A phenylalanine near the very beginning of the target chain marks this site, where an exposed strand runs beside a helix. The target is a STAS domain-containing protein from Pseudomonas, and the binder is a nanobody of 123 residues.

Target sequence: MFSITEGTQDTPTLMHVKGDLTIYEVRQAHELLMPLISTQAQAWQLDLSGVDEIDSAGVQLLLALQRELSLSGASATVSAASPSVMEMTGLLALDVLQPVAQAED

Starting nanobody: DVQLVESGGGLVQPGGSLRLSCAASGFTFSIKTMGWFRQAPGKEREFIGAINPSGGIIFYAVSVKGRFTISRDNSKNTLYLQMNSLRPEDTAVYYCAASRGNTFSPLELYAYWGQGTLVTVSS

In silico complex, binder last:
């Protein structure tokens, strides 16, 4: 499940993901989420703390979201991540999908 | 005939909670994007949020920032709005609406509307 709270020029678009983010969810989510980027072309904040299971297809969806936002001059940052998300992104060496509290120094 | 009937409105104290229901009939509920709107006296109708047909994607207006939760039960043809941390400015008639098509867009024109249920937040 994806819960999006509308952003403004002064506040990011908030996305909370709850449940599984695997191959079984990704295609439909991609088709429904990508059009929202055109209306929400500001910074996004991703709360992934509610993600139970994630696979490489789920990671690819998150990377596609970041890429589409980047094309619009925006970005997505992760504000929180579940243990499953931390493990998967760590195994794939994808620091960009880890919470900002782990920001590059 | 398409029919949307809201229920569950009433008087609640600030900080309280209320759950609204919207019973749908006369169309295939499970393929429609559903939305919640509200209209305070003398104000324009305000979009609250929308939920896609499967319930897997929900979009909220900034004004309800984390206080409201939209859900649906396609087996019961019912849309829900859980309202928490209610404030006097949430006082309004609340409407459910159904999209004309099945494409998820929060700014889409909604073709079908309920008659509304009144929510009053007052001490």
């Amino acid at each position: 499940m994806f819960s999006i709270t509308e952003g403004t020029q002064d506040t990011p678009t908030l996305m909370h993901v709850k449940g599984d983010l695997t191959i079984y969810e990704v295609r439909q989510a991609h088709e429904l989420l990508m059009p929202l980027i055109s209306t929400q072309a500001q910074a996004w904040q991703l709360d992934l703390s509610g993600v139970d299971e994630i696979d490489s297809a789920g990671v690819q969806l998150l990377l596609a979201l970041q890429r589409e936002l980047s094309l619009s001059g925006a970005s997505a940052t992760v504000s929180a991540a579940s243990p499953s998300v931390m493990e998967m992104t760590g195994l794939l060496a994808l620091d960009v999908l880890q919470p900002v509290a782990q920001a590059e120094d | 005939d398409v029919q949307l009937v809201e229920s569950g409105g009433g008087l609640v104290q600030p900080g309280g909670s209320l759950r609204l229901s919207c019973a749908a009939s006369g169309f295939t509920f499970s393929i429609k994007t559903m939305g919640w709107f509200r209209q305070a006296p003398g104000k324009e109708r305000e979009f609250i949020g929308a939920i896609n047909p499967s319930g897997g994607i929900i979009f909220y207006a900034v004004s309800v920032k984390g206080r409201f939760t939209i859900s649906r039960d396609n087996s019961k043809n019912t849309l829900y709005l859980q309202m928490n941390s209610l404030r006097p400015e949430d006082t309004a008639v609340y409407y459910c609406a159904a999209s004309r098509g099945n494409t998820f867009s929060p700014l889409e024109l909604y073709a079908y509307w309920g008659q509304g249920t009144l929510v009053t937040v007052s001490s």

All structures and binding effects described here come from computation rather than measurement. Nanobody residues are numbered sequentially, not by an antibody scheme.

At the start, binder G56, I58 and Y60, in and just after CDR2, pair with the target strand through backbone hydrogen bonds to F2, I4 and E6. From CDR3, binder F104 and P106 rest against L36 on the target helix. Each design adds a mutation to the template, meaning the best design so far.

## Design 1: F59I

Is the F59I variant predicted to bind worse than the starting template? Yes, far worse. Binder F59, in CDR2, lies against target I4, E6 and Q40, whereas the isoleucine variant cannot be placed on the target with confidence. A broad aromatic ring probably covers this surface in a way that a shorter, branched side chain cannot. F59 stays.

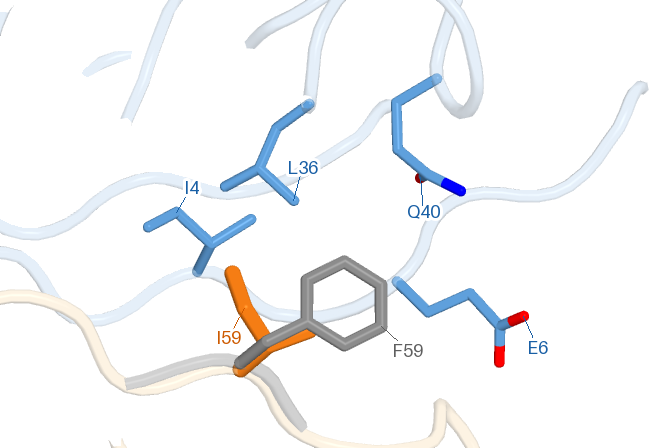
F59I is overlaid on the template's pose near target I4, E6, L36 and Q40, with the old side chain gray, the new one orange and target residues blue. Throughout, dashed lines are the polar contacts of just the one model drawn; a bond that most other predictions lack is treated as absent in the text.

## Design 2: I57V

Is I57V expected to increase affinity for the target? No; no real change is expected. Binder I57, in CDR2, sits among target F2, L32 and L33, a hydrophobic patch between strand and helix. Valine, a carbon smaller, keeps F2 and L32 but lets go of L33. Elsewhere, binder S54 gains a hydrogen bond to target Q28, while binder P106 leaves target L36. These changes may offset one another, and the template stands.

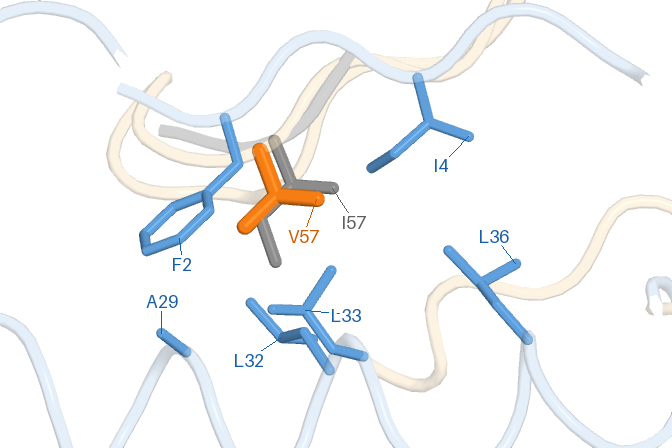
I57V is shown among target F2, I4, A29, L32, L33 and L36.

## Design 3: I57M

Would the nanobody bind better or worse after I57M? Much worse, according to the prediction. Isoleucine nestles against target F2, L32 and L33, but methionine leaves no reliable bound arrangement. Both are hydrophobic, so shape is the likely difficulty: methionine is longer, more flexible and unbranched. The mutation is dropped.

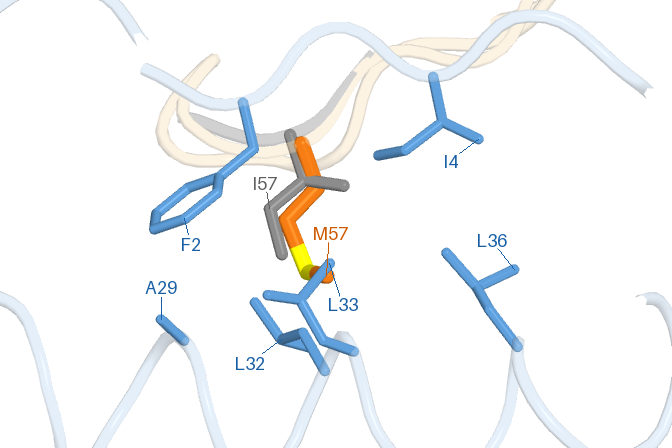
I57M is laid onto the template's pose near target F2, L32 and L33.

## Design 4: G56I

Would ordering G56I give a better binder than the template? Yes, a better one is predicted. Binder G56, in CDR2, offers only a backbone hydrogen bond to target F2. Isoleucine preserves that bond and adds packing against target F2, E25 and Q28. Binder N52 and S54 also gain hydrogen bonds to Q28, although binder P106 loses target L36.

The new side chain appears to fill space that glycine leaves empty. Its branch at the beta carbon, next to the backbone, may also favor the extended shape needed for strand pairing. G56I joins the template.

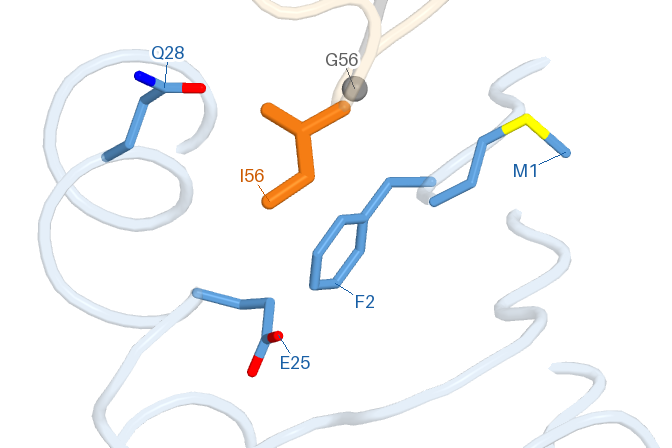
G56I is shown beside target M1, F2, E25 and Q28.

## Design 5: I57N

Which direction does predicted binding move with I57N? Sharply downward. In this template, binder I57 touches target F2, A29, L32 and L33, all nonpolar. With asparagine, no convincing complex emerges. Its amide would probably have to shed water without finding hydrogen-bond partners among those side chains. The template is unchanged.

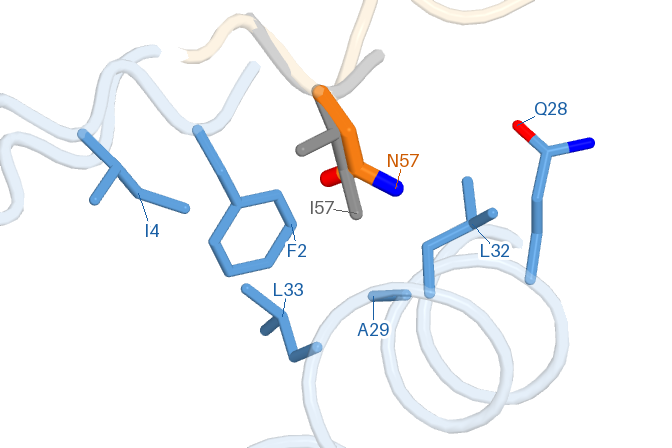
I57N is superimposed on the template's pose among target F2, A29, L32 and L33.

## Design 6: N102I

What does N102I do to predicted affinity? Nothing meaningful; it holds steady. Binder N102, in CDR3, only grazes target L32, and isoleucine does the same. A hydrophobic side chain helps mainly when it becomes buried, and this one seems too peripheral for that. N102 remains.

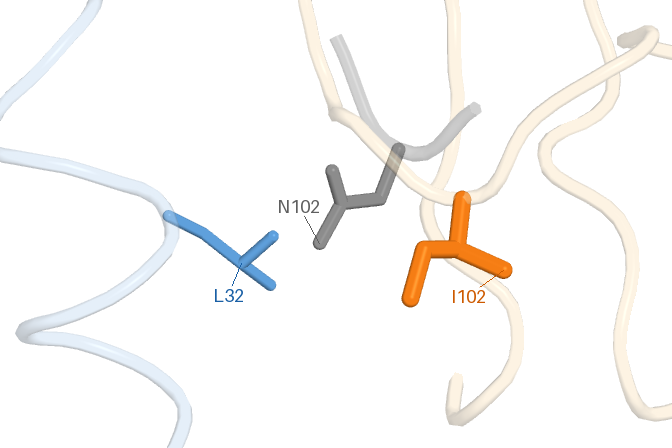
N102I is shown near target L32.

## Design 7: I57V with I56 present

Is the I57V variant worse at binding than the template that now carries G56I? No, it is predicted to be better. Valine gives up isoleucine's contact with target A29 but holds F2, L32 and L33, and binder P106 returns to target L36.

In design 2, the same mutation loses both the L33 and P106 contacts and makes no difference. With I56 next door, the smaller residue may let the nanobody settle more comfortably. A mutation's value can depend on its neighbors. The template becomes G56I/I57V.

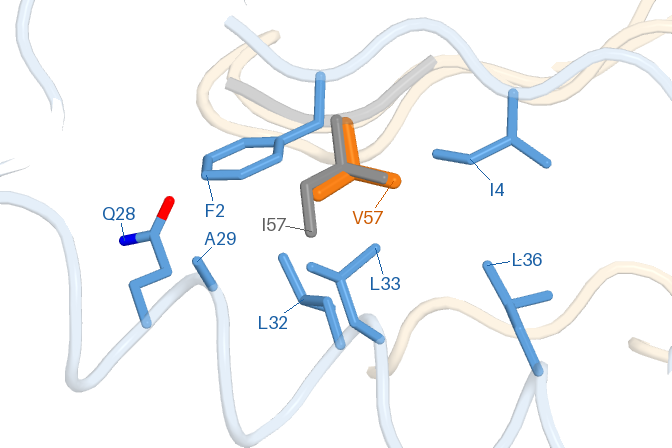
I57V is shown with target F2, A29, L32, L33 and L36.

## Design 8: G55A

Is G55A expected to strengthen binding? No; it should stay about the same. Binder G55, in CDR2, just brushes target M1, as does alanine. The added methyl group seems to be tolerated without finding anything useful to cover. It is not carried forward.

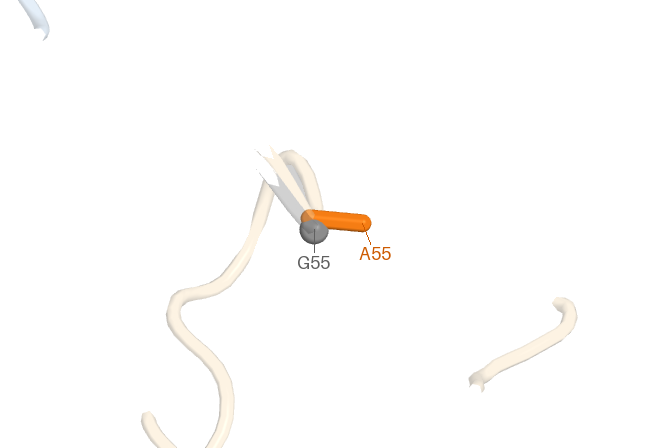
G55A is shown with no target residue close enough to draw.

## Design 9: I58T

Would the nanobody bind better or worse after I58T? Neither; the prediction is similar. Binder I58, in CDR2, leans on target M1 while its backbone bonds to target F2 and I4. Threonine retains the backbone bonds and trades the M1 packing for a hydrogen bond to target S3. Both residues are beta-branched, which suggests that shape matters more here than hydrophobicity. The template keeps I58.

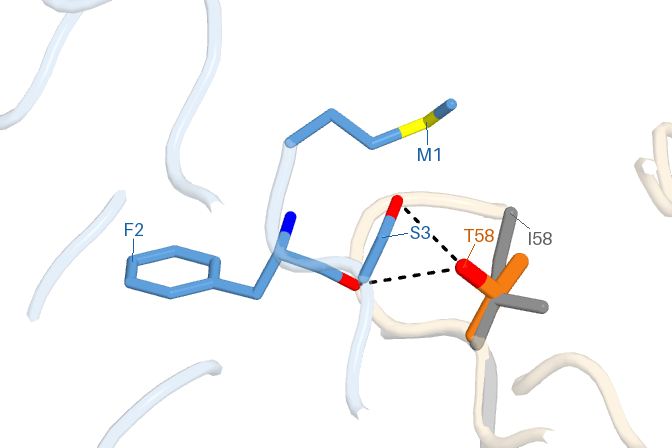
I58T is shown alongside target M1, F2 and S3.

## Design 10: I56H

Would ordering I56H deliver a better binder? No, it is predicted to be far worse. Histidine maintains the backbone bond to target F2 but loses isoleucine's packing against target F2, E25 and Q28. Its flat, polar ring seems a poor substitute for a compact aliphatic group, even with the backbone bond intact. I56 stays.

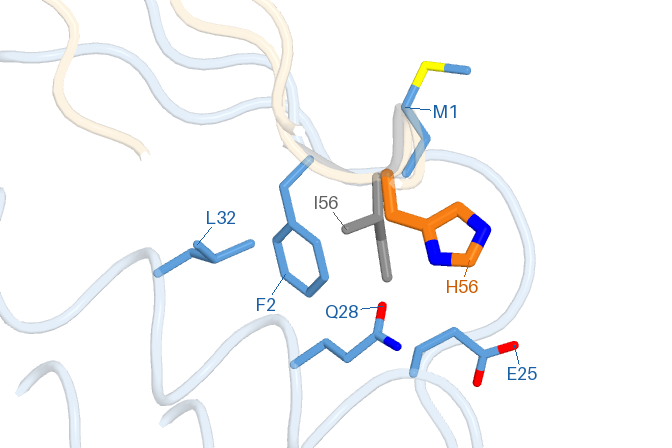
I56H is shown near target M1, F2, E25, Q28 and L32.

## Design 11: I58Y

Which way does binding move with I58Y? Steeply downward, as modelled. Binder I58 contacts target M1 and pairs with target F2 and I4, while the tyrosine variant has no dependable placement. The bulky ring, or the loss of beta branching, may upset the strand pairing. The mutation is set aside.

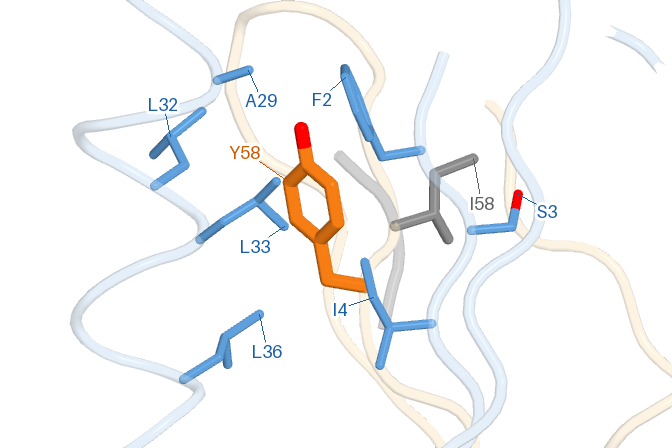
I58Y is overlaid on the template's pose with target F2, S3, I4, L32 and L36.

## Design 12: I58L

What does I58L do to computed affinity? It lowers it greatly. Leucine matches isoleucine in size, yet the arrangement along target M1, F2 and I4 can no longer be predicted with confidence. Leucine branches one carbon farther from the backbone. Since threonine is tolerated while leucine and tyrosine are not, the simplest inference is that this position needs a strand-favoring beta branch. I58 is retained.

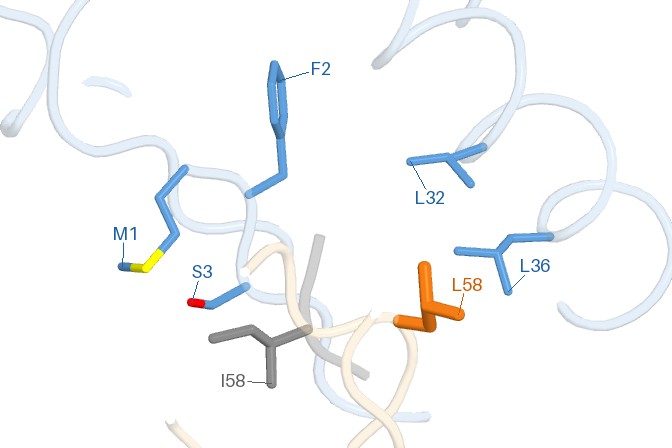
I58L is laid onto the template's pose beside target M1, F2 and S3.

## Design 13: P53A

Is the P53A variant a weaker binder than the template? No, it is expected to be stronger. Neither proline nor alanine at this CDR2 position makes a lasting contact with the target, so contacts do not explain the gain. Removing proline's ring might let the loop adopt a more suitable shape. The template becomes P53A/G56I/I57V.

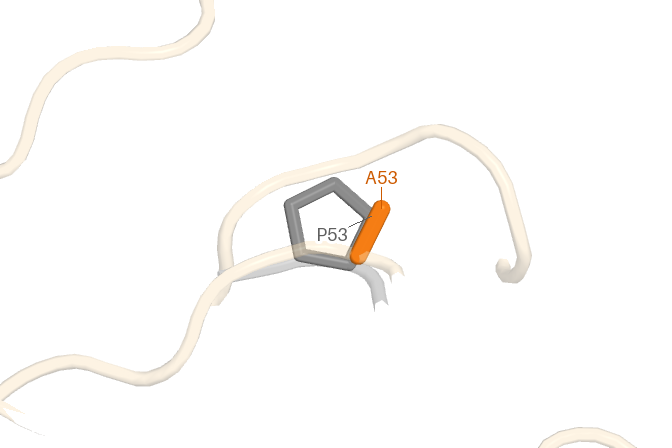
P53A is shown with no target residue near enough to appear.

## Design 14: G55A with A53 present

Is G55A expected to raise affinity in this template? No; no change is expected. Binder G55 has only a glancing contact with target M1, and alanine has no consistent target contact at all. As in design 8, the methyl group seems to add nothing, and glycine stays.

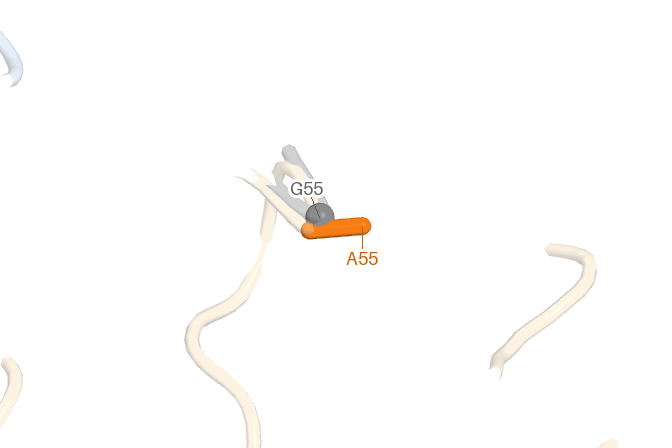
G55A is shown without target residues, as none lies close enough.

## Design 15: S105R

Would binding be better or worse after S105R? Neither; it is predicted to be comparable. Binder S105, in CDR3, has no stable partner on the target, whereas arginine forms a salt bridge with target E6. Binder N102 also gains packing against target L32, while binder F59 loses target Q40. That loss, or the cost of drawing charged groups out of water, may cancel the gains. S105 is kept.

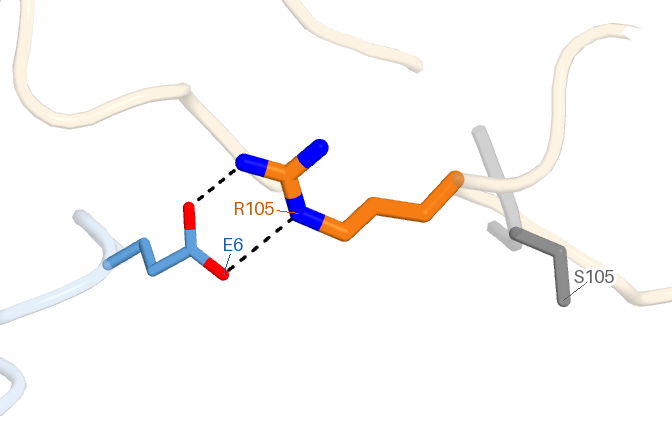
S105R is shown with target E6.

## Design 16: I56G

Would ordering I56G improve on the template? No, a far worse binder is predicted. Here binder I56 bonds to the backbone of target F2 and rests against target Q28. Restoring glycine leaves no trustworthy bound structure, probably because it removes packing and loosens the backbone. The starting nanobody does dock with glycine, so the version carrying A53 and V57 may depend more heavily on I56, which stays.

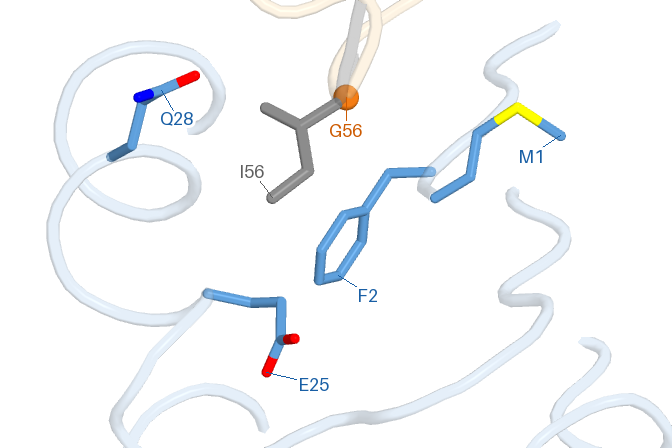
I56G is superimposed on the template's pose near target M1, F2, E25 and Q28.

## Design 17: I56W

Which direction does modelled binding take with I56W? Downward, by a large margin. Tryptophan keeps the backbone bond to target F2 and the contact with Q28, and it also reaches target E25. The contacts alone therefore do not explain the drop. As with histidine, a rigid ring may fit this corner less well than isoleucine does. The template is unchanged.

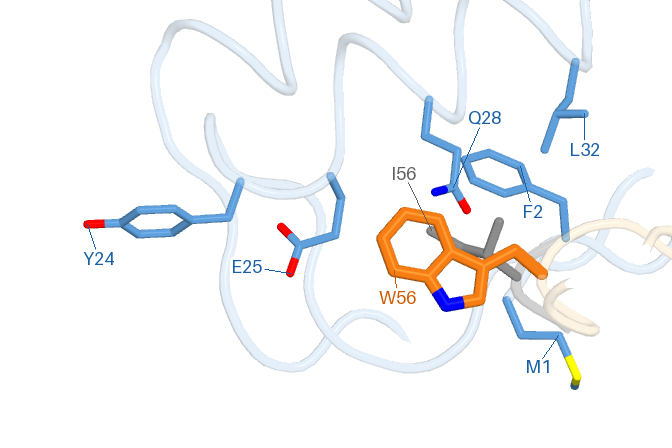
I56W is shown among target F2, Y24, E25, Q28 and L32.

## The resulting nanobody

The best design overall is P53A/G56I/I57V. It is predicted to bind far better than the starting nanobody, with moderate confidence in the modelled interface.

Final sequence: DVQLVESGGGLVQPGGSLRLSCAASGFTFSIKTMGWFRQAPGKEREFIGAINASGIVIFYAVSVKGRFTISRDNSKNTLYLQMNSLRPEDTAVYYCAASRGNTFSPLELYAYWGQGTLVTVSS

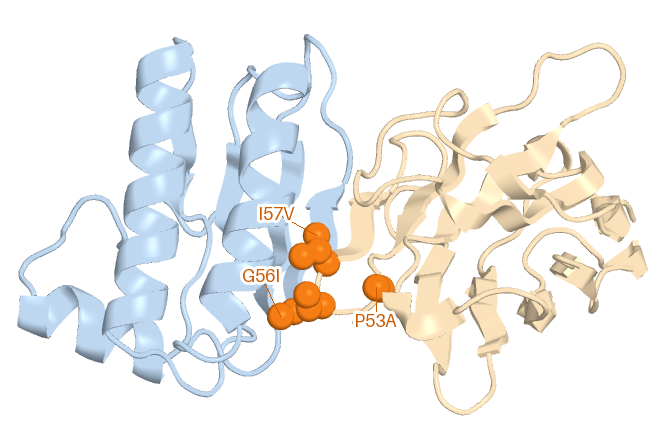
The whole complex shows the target in pale blue and the binder in pale orange, with the side chains changed by P53A/G56I/I57V as orange spheres.

## What this target wants

The predictions favor a binder that pairs with the target's exposed strand while packing against the adjacent helix. Binder positions 56, 58 and 60 supply backbone bonds to target F2, I4 and E6. Around them, binder S54 bonds to target Q28, N52 meets target L32 and F104 covers target L36. Framework V62 and K65 extend the interface to target T8, T5 and L14.

The preferred CDR2 side chains are mostly compact and beta-branched. Position 56 does best with isoleucine against target Q28. Once that is present, position 57 favors valine in the patch formed by target F2, L32 and L33. Position 58 accepts isoleucine or threonine, position 59 favors its aromatic phenylalanine, and position 53 prefers alanine to proline, apparently indirectly.

The predictions argue against glycine, histidine or tryptophan at 56, methionine or asparagine at 57, leucine or tyrosine at 58, and isoleucine at 59. Extra hydrophobicity at 55 or 102 and a salt bridge from 105 bring no expected gain, so side-chain shape along the paired strand appears to matter most.